# Tuning a minibinder against a TACK group DNA-binding protein

The target is a DNA-binding protein from the TACK group of archaea, and the sequence used here may be a single domain of it. The site consists of an exposed β-strand and a neighboring sheet surface rich in valine, threonine and other aliphatic residues.

Target sequence: MEMTSTSMPAIKSRPITIVEEIPISKTLKFWEGLKEGKIYATKCNKCGRLYFPPSSDCPDCLHSDMQWVELSNEAEIETFTYVVVRPTTFAEYKPYTVAIGKLKEGVKVLAWLTGFKLSQIKVGMRVKLVAKVSQEGNPTYEFVPP

Starting binder, 72 residues: DEREAITQAKNAKMYIFAEPDEEDPDYMIFDIFVTDKNGKESRYRYRGLVVSEESFTRTFLSIVEEIDKKLQ

The predicted pose of the binder on its target:
């Protein structure tokens, strides 16, 4: 396995797109929030559970009575994965790290983990969940150093 | 594309191989070698629908969480 130790962006064989085409009006607050540096979840008005990514419906109660909640940006890493993609050609590949972090609100978030060397990453470590704009200009979110 | 990954979770370390299903390339076959916190080894095999990089990551990490939870 060949690894690079550069500070280059995590560019993989395919970009990750977090665009829900149906229904755009119900997810617009999430995307506008990311552009403002805010990360929103939805909360079921019946059971009180939080959902991330935001859901227009409660999968446990099977209804659509949801409210928007701005998440905190403090998380602890519960799981991280270092991935190497092996394309069918030797053109190039760049490994990446993704992680599941638990926020103070108890919700779990899956995001890229950037700004760390692999040797620095441990289960239980504290990170910040930040909204940012990708190199392509798309809003996104990642775990980064505090 | 074939993928190789190393996962560190609360209760296990996992070495993961993923390759497209030969019969339906929208599915990936995950072959997962797990060492729990006591050093006990096990192997899991999953088949999941993967049509994008995002769906790959979600499927992959949901499998990892399921295995980690079993080892609590």
């Amino acid at each position: 396995m060949e690894m690079t130790s550069t500070s280059m962006p995590a560019i993989k064989s395919r970009p990750i797109t977090i665009v829900e085409e149906i229904p755009i009006s119900k997810t617009l607050k999430f995307w506008e929030g990311l552009k403002e540096g805010k990360i929103y979840a939805t909360k079921c008005n019946k059971c009180g559970r939080l959902y991330f990514p935001p859901s227009s419906d409660c999968p446990d109660c099977l209804h659509s009575d949801m409210q928007w909640v701005e998440l905190s940006n403090e998380a602890e890493i519960e799981t991280f994965t270092y991935v190497v993609v092996r394309p069918t050609t030797f053109a190039e590949y760049k490994p990446y790290t993704v992680a599941i972090g638990k926020l103070k609100e108890g919700v779990k978030v899956l995001a890229w983990l950037t700004g760390f060397k692999l040797s620095q990453i441990k289960v239980g470590m504290r990170v910040k969940l930040v909204a940012k704009v990708s190199q392509e200009g798309n809003p996104t979110y990642e775990f980064v150093p505090p | 594309d074939e993928r190789e990954a190393i996962t560190q979770a609360k209760n296990a370390k996992m070495y993961i191989f993923a390759e497209p299903d030969e019969e339906d390339p929208d599915y990936m076959i995950f072959d997962i070698f797990v060492t729990d916190k006591n050093g006990k080894e096990s192997r899991y095999r999953y088949r999941g629908l993967v049509v994008s990089e995002e769906s790959f990551t979600r499927t992959f990490l949901s499998i990892v969480e399921e295995i980690d939870k079993k080892l609590q």

The binder's first strand pairs with the target through backbone hydrogen bonds to target F80, Y82, V84 and R86, while its helix rests against target T81, V98, I100 and L110. All structures here are computed, so every effect on binding is a prediction rather than a measurement. Each step modifies the current lead, the best design so far, and is compared with it.

## 1. A9→Y

Binder A9 sits in the loop after the first strand, only grazing target E78, T79 and V123. Tyrosine here is predicted to be strongly deleterious, and alanine stays. The variant has no reliable pose to inspect, but the ring may be too large for the space.

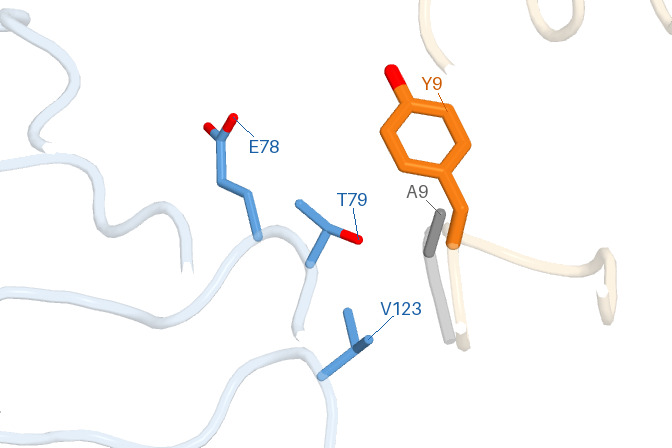
A9→Y, with the old side chain in gray, the new one in orange, and target E78, T79 and V123 in blue. The close-ups each come from a single predicted structure, whose polar contacts are dashed; the text follows the consensus of the predictions, so the two can differ.

## 2. Q8→F and A9→M

Binder Q8 pairs with the backbone of target F80 and lies against target F80 and V123, next to the lightly engaged binder A9. The double substitution ranks lower and is dropped. F8 keeps the pairing but loses target V123, M9 reaches target T79, and the binder shifts, shedding packing against target E78, P87 and V98. Added bulk may be responsible, though the two effects cannot be separated.

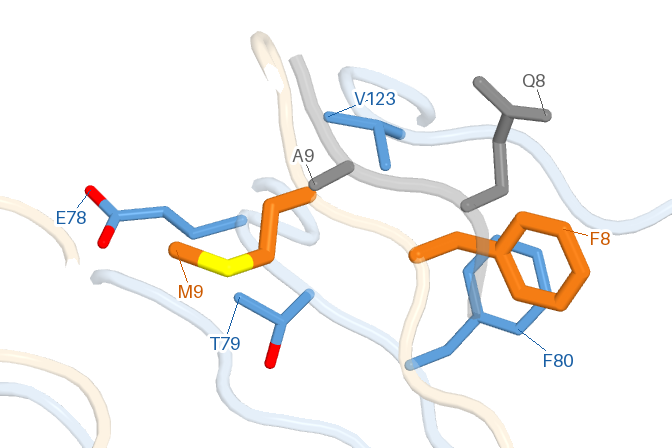
Q8→F and A9→M beside target E78, T79, F80 and V123.

## 3. I6→M

Binder I6, in the first strand, hydrogen-bonds to the backbone of target Y82. Methionine is predicted to be neutral, so the current lead stands. The pose moves but the bond survives, as suits a main-chain interaction.

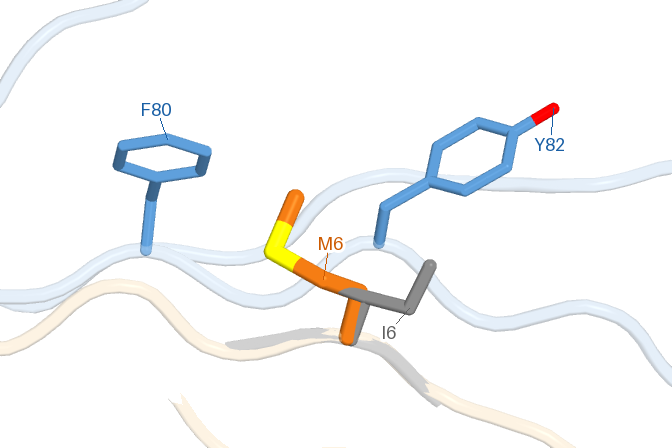
I6→M near target F80 and Y82.

## 4. K10→Y

Binder K10, a loop residue, leans on target E78 and forms a salt bridge with it. The tyrosine variant ranks far lower and is set aside. No dependable pose emerges, plausibly because tyrosine cannot supply the positive charge that complements the glutamate.

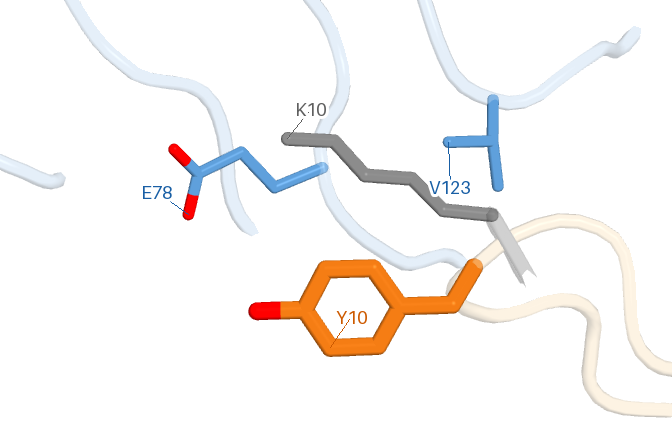
K10→Y with target E78 and V123.

## 5. E2→L and K10→Y

Binder E2 pairs with the backbone of target R86 at the start of the strand, while K10 holds target E78 beyond its far end. Replacing both is predicted to impair binding severely, and neither change is kept. The pose is again uncertain. K10→Y did this alone, so leucine at position 2 apparently offers no rescue.

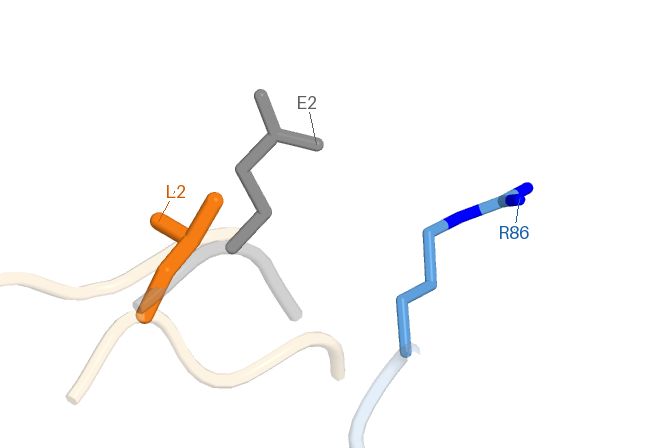
E2→L next to target R86.

## 6. T7→D

Binder T7 hydrogen-bonds to target T81 from within the paired strand. Aspartate comes out far behind in the prediction, and threonine remains. The binder cannot be placed with confidence. Aspartate is a poor strand former, and its charge may be costly to bury here.

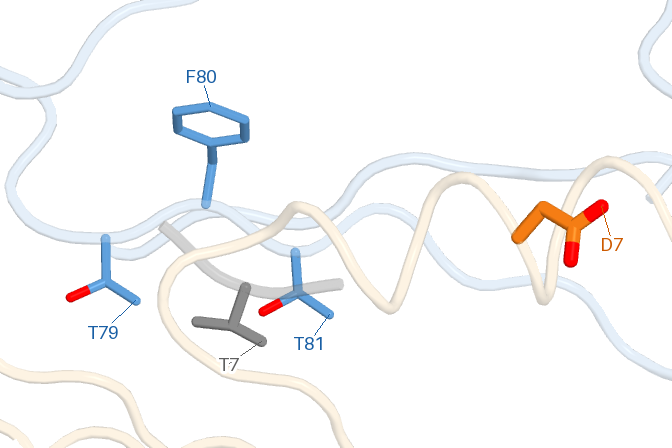
T7→D laid onto the earlier design's pose, with target T79, F80 and T81.

## 7. A5→E

The methyl group of binder A5, also in the strand, touches target V83. With glutamate the modelled interface deteriorates sharply, so alanine is retained. There is no trustworthy pose, but a longer, charged side chain probably fits badly against the valine.

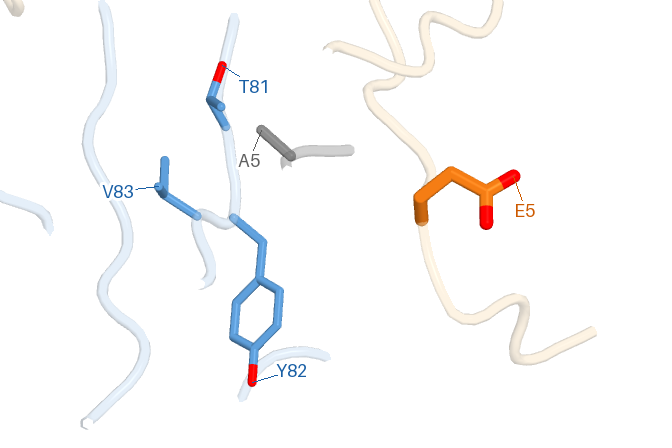
A5→E laid onto the earlier design's pose, with target T81, Y82 and V83.

## 8. E2→Y and I6→Y

Binder E2 and I6 make backbone hydrogen bonds to target R86 and Y82, respectively. The two tyrosines are predicted to improve binding, and this variant becomes the current lead. Both bonds persist in a shifted pose, and Y2 now lies against target R86, although binder L61 loses target V98. An aromatic ring is a good partner for arginine's flat, charged end, which may explain the gain, but either tyrosine could contribute.

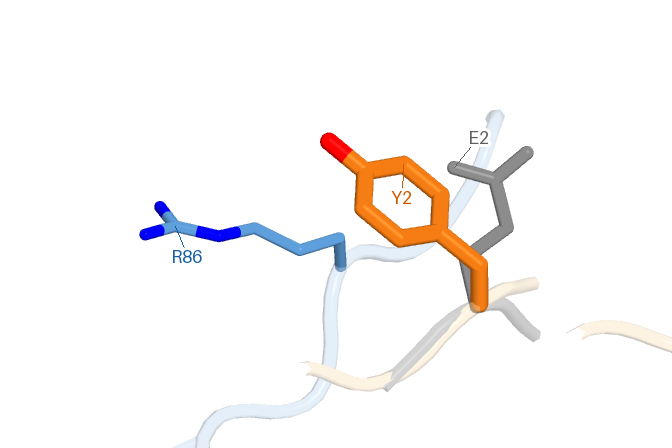
E2→Y beside target R86, with the old binder laid onto the new pose.

## 9. R47→K and E66→R

Binder R47, in the fourth strand, brushes target M8, P9 and A10, and binder E66, in the helix, has no lasting target contact. The pair ranks about level with the current lead and is not adopted. The pose shifts and binder Q8 loses target V123. Neither new residue engages the target steadily, which likely explains the indifference.

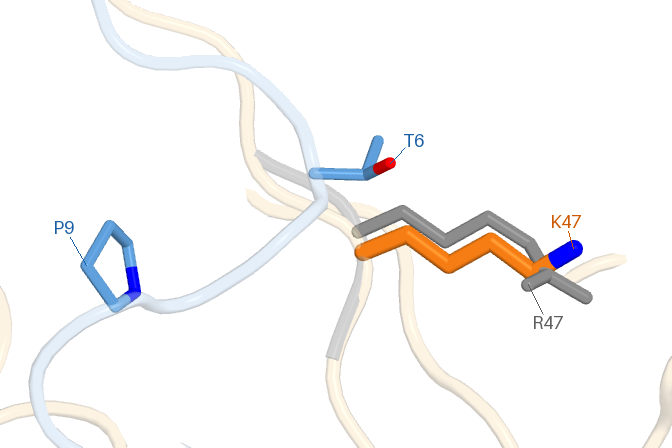
R47→K with target T6 and P9.

## 10. F60→L

Binder F60 projects from the helix onto target T81. Leucine is predicted to be strongly beneficial and joins the current lead. L60 still meets target T81, and as the pose adjusts, binder A9 settles against target T79 and binder L61 regains target V98. The smaller side chain probably lets its neighbors seat more closely.

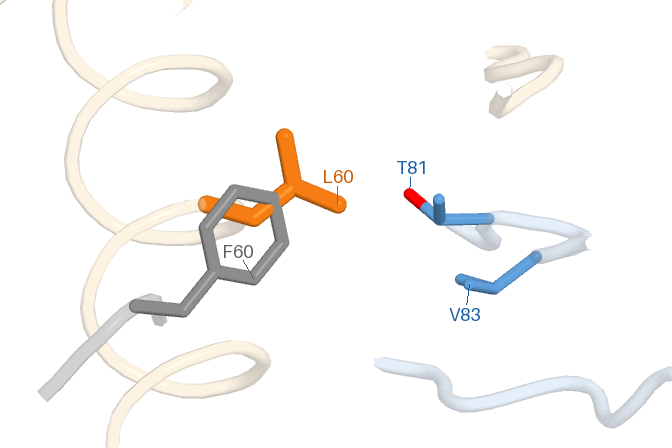
F60→L facing target T81 and V83.

## 11. R3→K and Y6→M

In the strand, binder R3 rests on target V85 and binder Y6 pairs with target Y82. This combination comes out behind in the prediction and is discarded. K3 and M6 preserve those same interactions, so the contacts do not explain the decline.

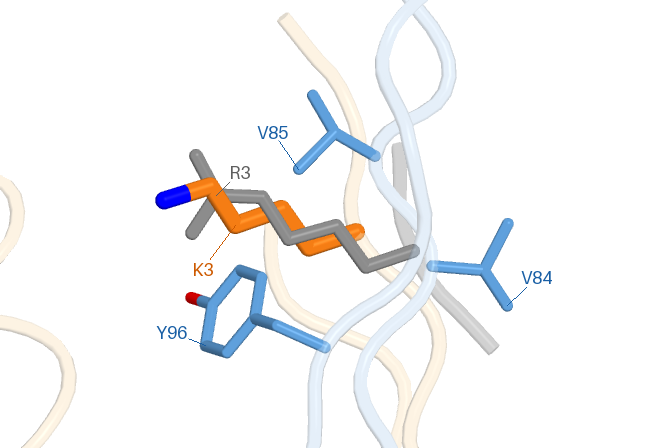
R3→K near target V84, V85 and Y96.

## 12. L61→M

Binder L61, in the helix, covers the hydrophobic patch of target V98, I100 and L110. With methionine the modelled interface improves, and the substitution is carried forward. M61 holds that patch and also reaches target T79 and T81. Its flexible, unbranched chain seems to follow the sheet surface better than leucine can.

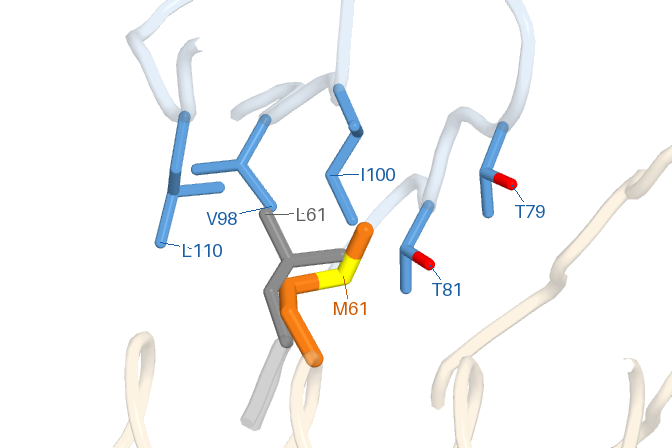
L61→M among target T79, T81, V98, I100 and L110.

## 13. L60→W

In the current lead, binder L60 only skims target T81 and V83. Tryptophan ranks far lower, so leucine stays. W60 presses on target T81 and hydrogen-bonds to it, but the binder moves and M61 loses that threonine. New contacts from binder D1 and Q8 do not compensate. With phenylalanine also behind leucine, a large ring here likely keeps the helix from seating well.

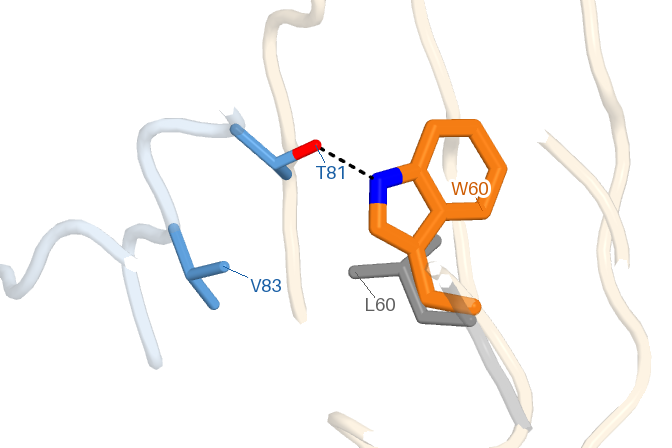
L60→W facing target T81 and V83.

## 14. Q8→R and M61→W

Binder Q8 pairs with and rests against target F80, while binder M61 spans target T79, T81, V98, I100 and L110. Together the substitutions are predicted to impair binding, and both are dropped. R8 keeps the glutamine's contacts, but W61 retains only target I100. In the shifted pose, binder E65 loses target T79 and I100, though binder D1 gains target P87 and T88. The losses suggest tryptophan's bulk is the cause, but it is not tested alone.

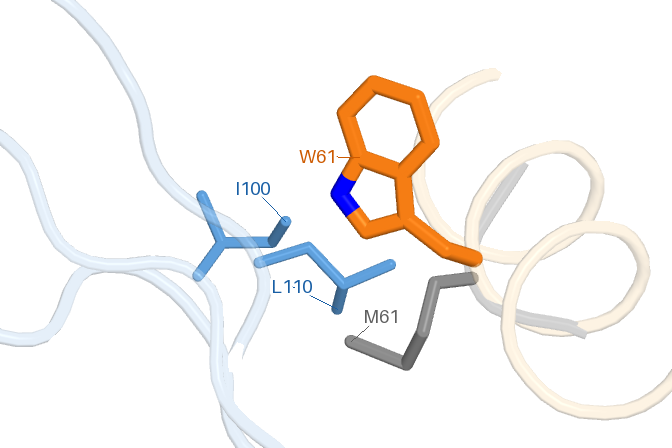
M61→W with target I100 and L110, the old binder laid onto the new pose.

## 15. R3→K

Binder R3, which touches target V85, now changes by itself. Lysine is predicted to be neutral, and arginine remains. K3 keeps the valine contact despite a shift in pose. This points to Y6→M as the likelier cause of the decline in step 11, although that comparison preceded L61→M.

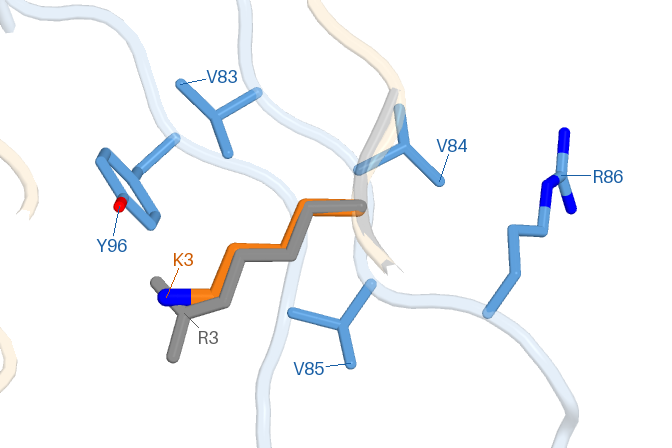
R3→K near target V83, V85, R86 and Y96, the old binder laid onto the new pose.

## 16. R3→G and E53→D

Binder R3 lies on target V85, and binder E53, in the helix, touches and hydrogen-bonds to target Y96. The pair comes out about even in the prediction, leaving the current lead in place. G3 makes only glancing contact, and D53 forms a salt bridge with target R86. As the pose shifts, binder Y2 loses that arginine and binder E4 its salt bridge to it, while binder D1 gains target P87 and T88. The gains and losses may cancel.

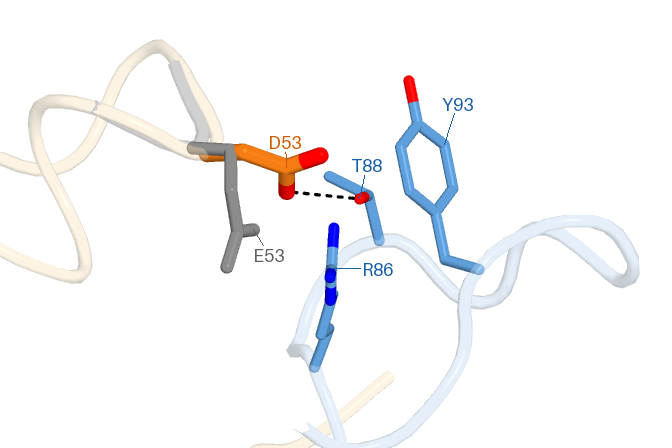
E53→D with target R86, T88 and Y93, the old binder laid onto the new pose.

## 17. A9→Y

Binder A9 now sits against target T79, giving this substitution a different setting from step 1. It is predicted to be strongly deleterious and is rejected. Y9 still touches the threonine and the strand picks up contacts with target F80 and T81, but packing is lost between binder Y6 and target Y82, binder K10 and target E78, and binder M61 and target T81. Making room for the ring appears to disturb its surroundings.

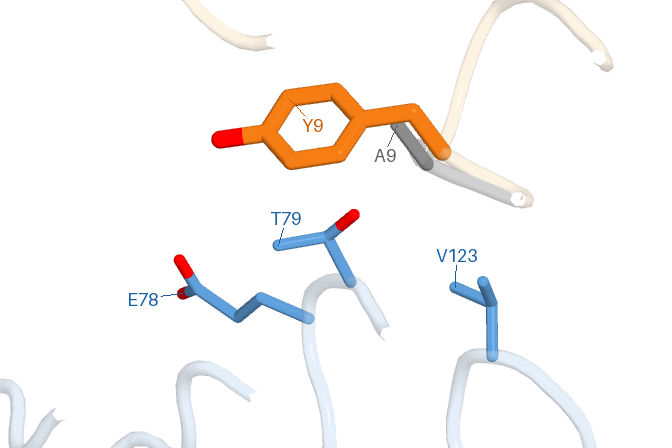
A9→Y beside target E78, T79 and V123.

## 18. R3→Y

Binder R3 contacts target V85 from the strand. Tyrosine ranks about the same and is not taken up. Y3 covers target V83 as well and binder T57 gains a hydrogen bond to target Y96, but binder F56 comes off target V83 in the altered pose. The ring seems mostly to trade one contact for another.

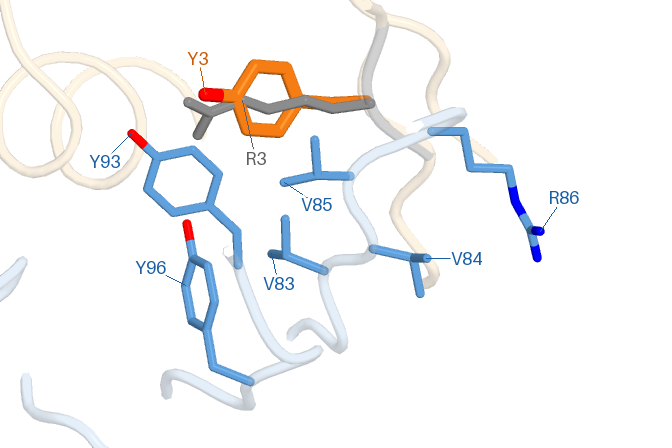
R3→Y among target V83, V85, R86, Y93 and Y96.

## 19. V51→I

Binder V51 lies in a loop with no persistent target contact. Isoleucine is predicted to be neutral, and valine is retained. I51 does not engage the target either, so its extra carbon probably has little to act on.

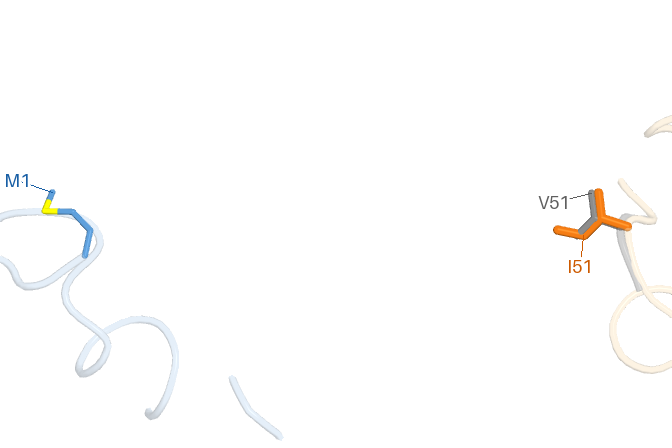
V51→I with target M1.

## The best design and what the target wants

The best design is the variant from step 12, carrying E2→Y, I6→Y, F60→L and L61→M. It ranks far higher than the start, and its interface is predicted with confidence.

Final sequence: DYREAYTQAKNAKMYIFAEPDEEDPDYMIFDIFVTDKNGKESRYRYRGLVVSEESFTRTLMSIVEEIDKKLQ

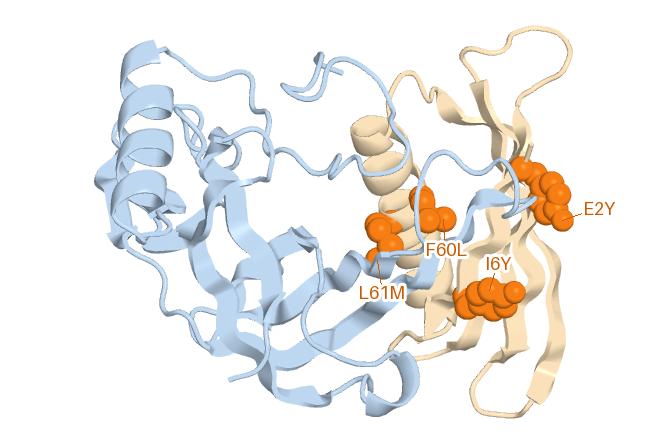
The whole final complex, with the target in pale blue, the binder in pale orange, and side chains that differ from the start as orange spheres.

The predictions favor a binder strand whose positions 2, 4, 6 and 8 pair with the backbone of target R86, V84, Y82 and F80. Tyrosines at 2 and 6, favored as a pair, lie against target R86 and Y82, and binder E4 adds a salt bridge to the arginine. Small side chains suit positions 5, 7 and 9: alanine against target V83, threonine bonded to target T81, and alanine against target T79. Lysine at 10 complements target E78.

On the binder helix, they favor leucine at 60 and a flexible methionine at 61 that stretches from target T79 and T81 across V98, I100 and L110. Binder E53, F56, T57 and E65 complete that face, though none is varied alone. Binder position 3 tolerates quite different side chains, and the changes tried at 47, 51 and 66 make little predicted difference.

The predictions argue against acidic residues at binder positions 5 and 7, tyrosine in place of the lysine at 10, and large rings at 9, 60 and probably 61, where a bulky side chain can make its own contact while costing its neighbors theirs.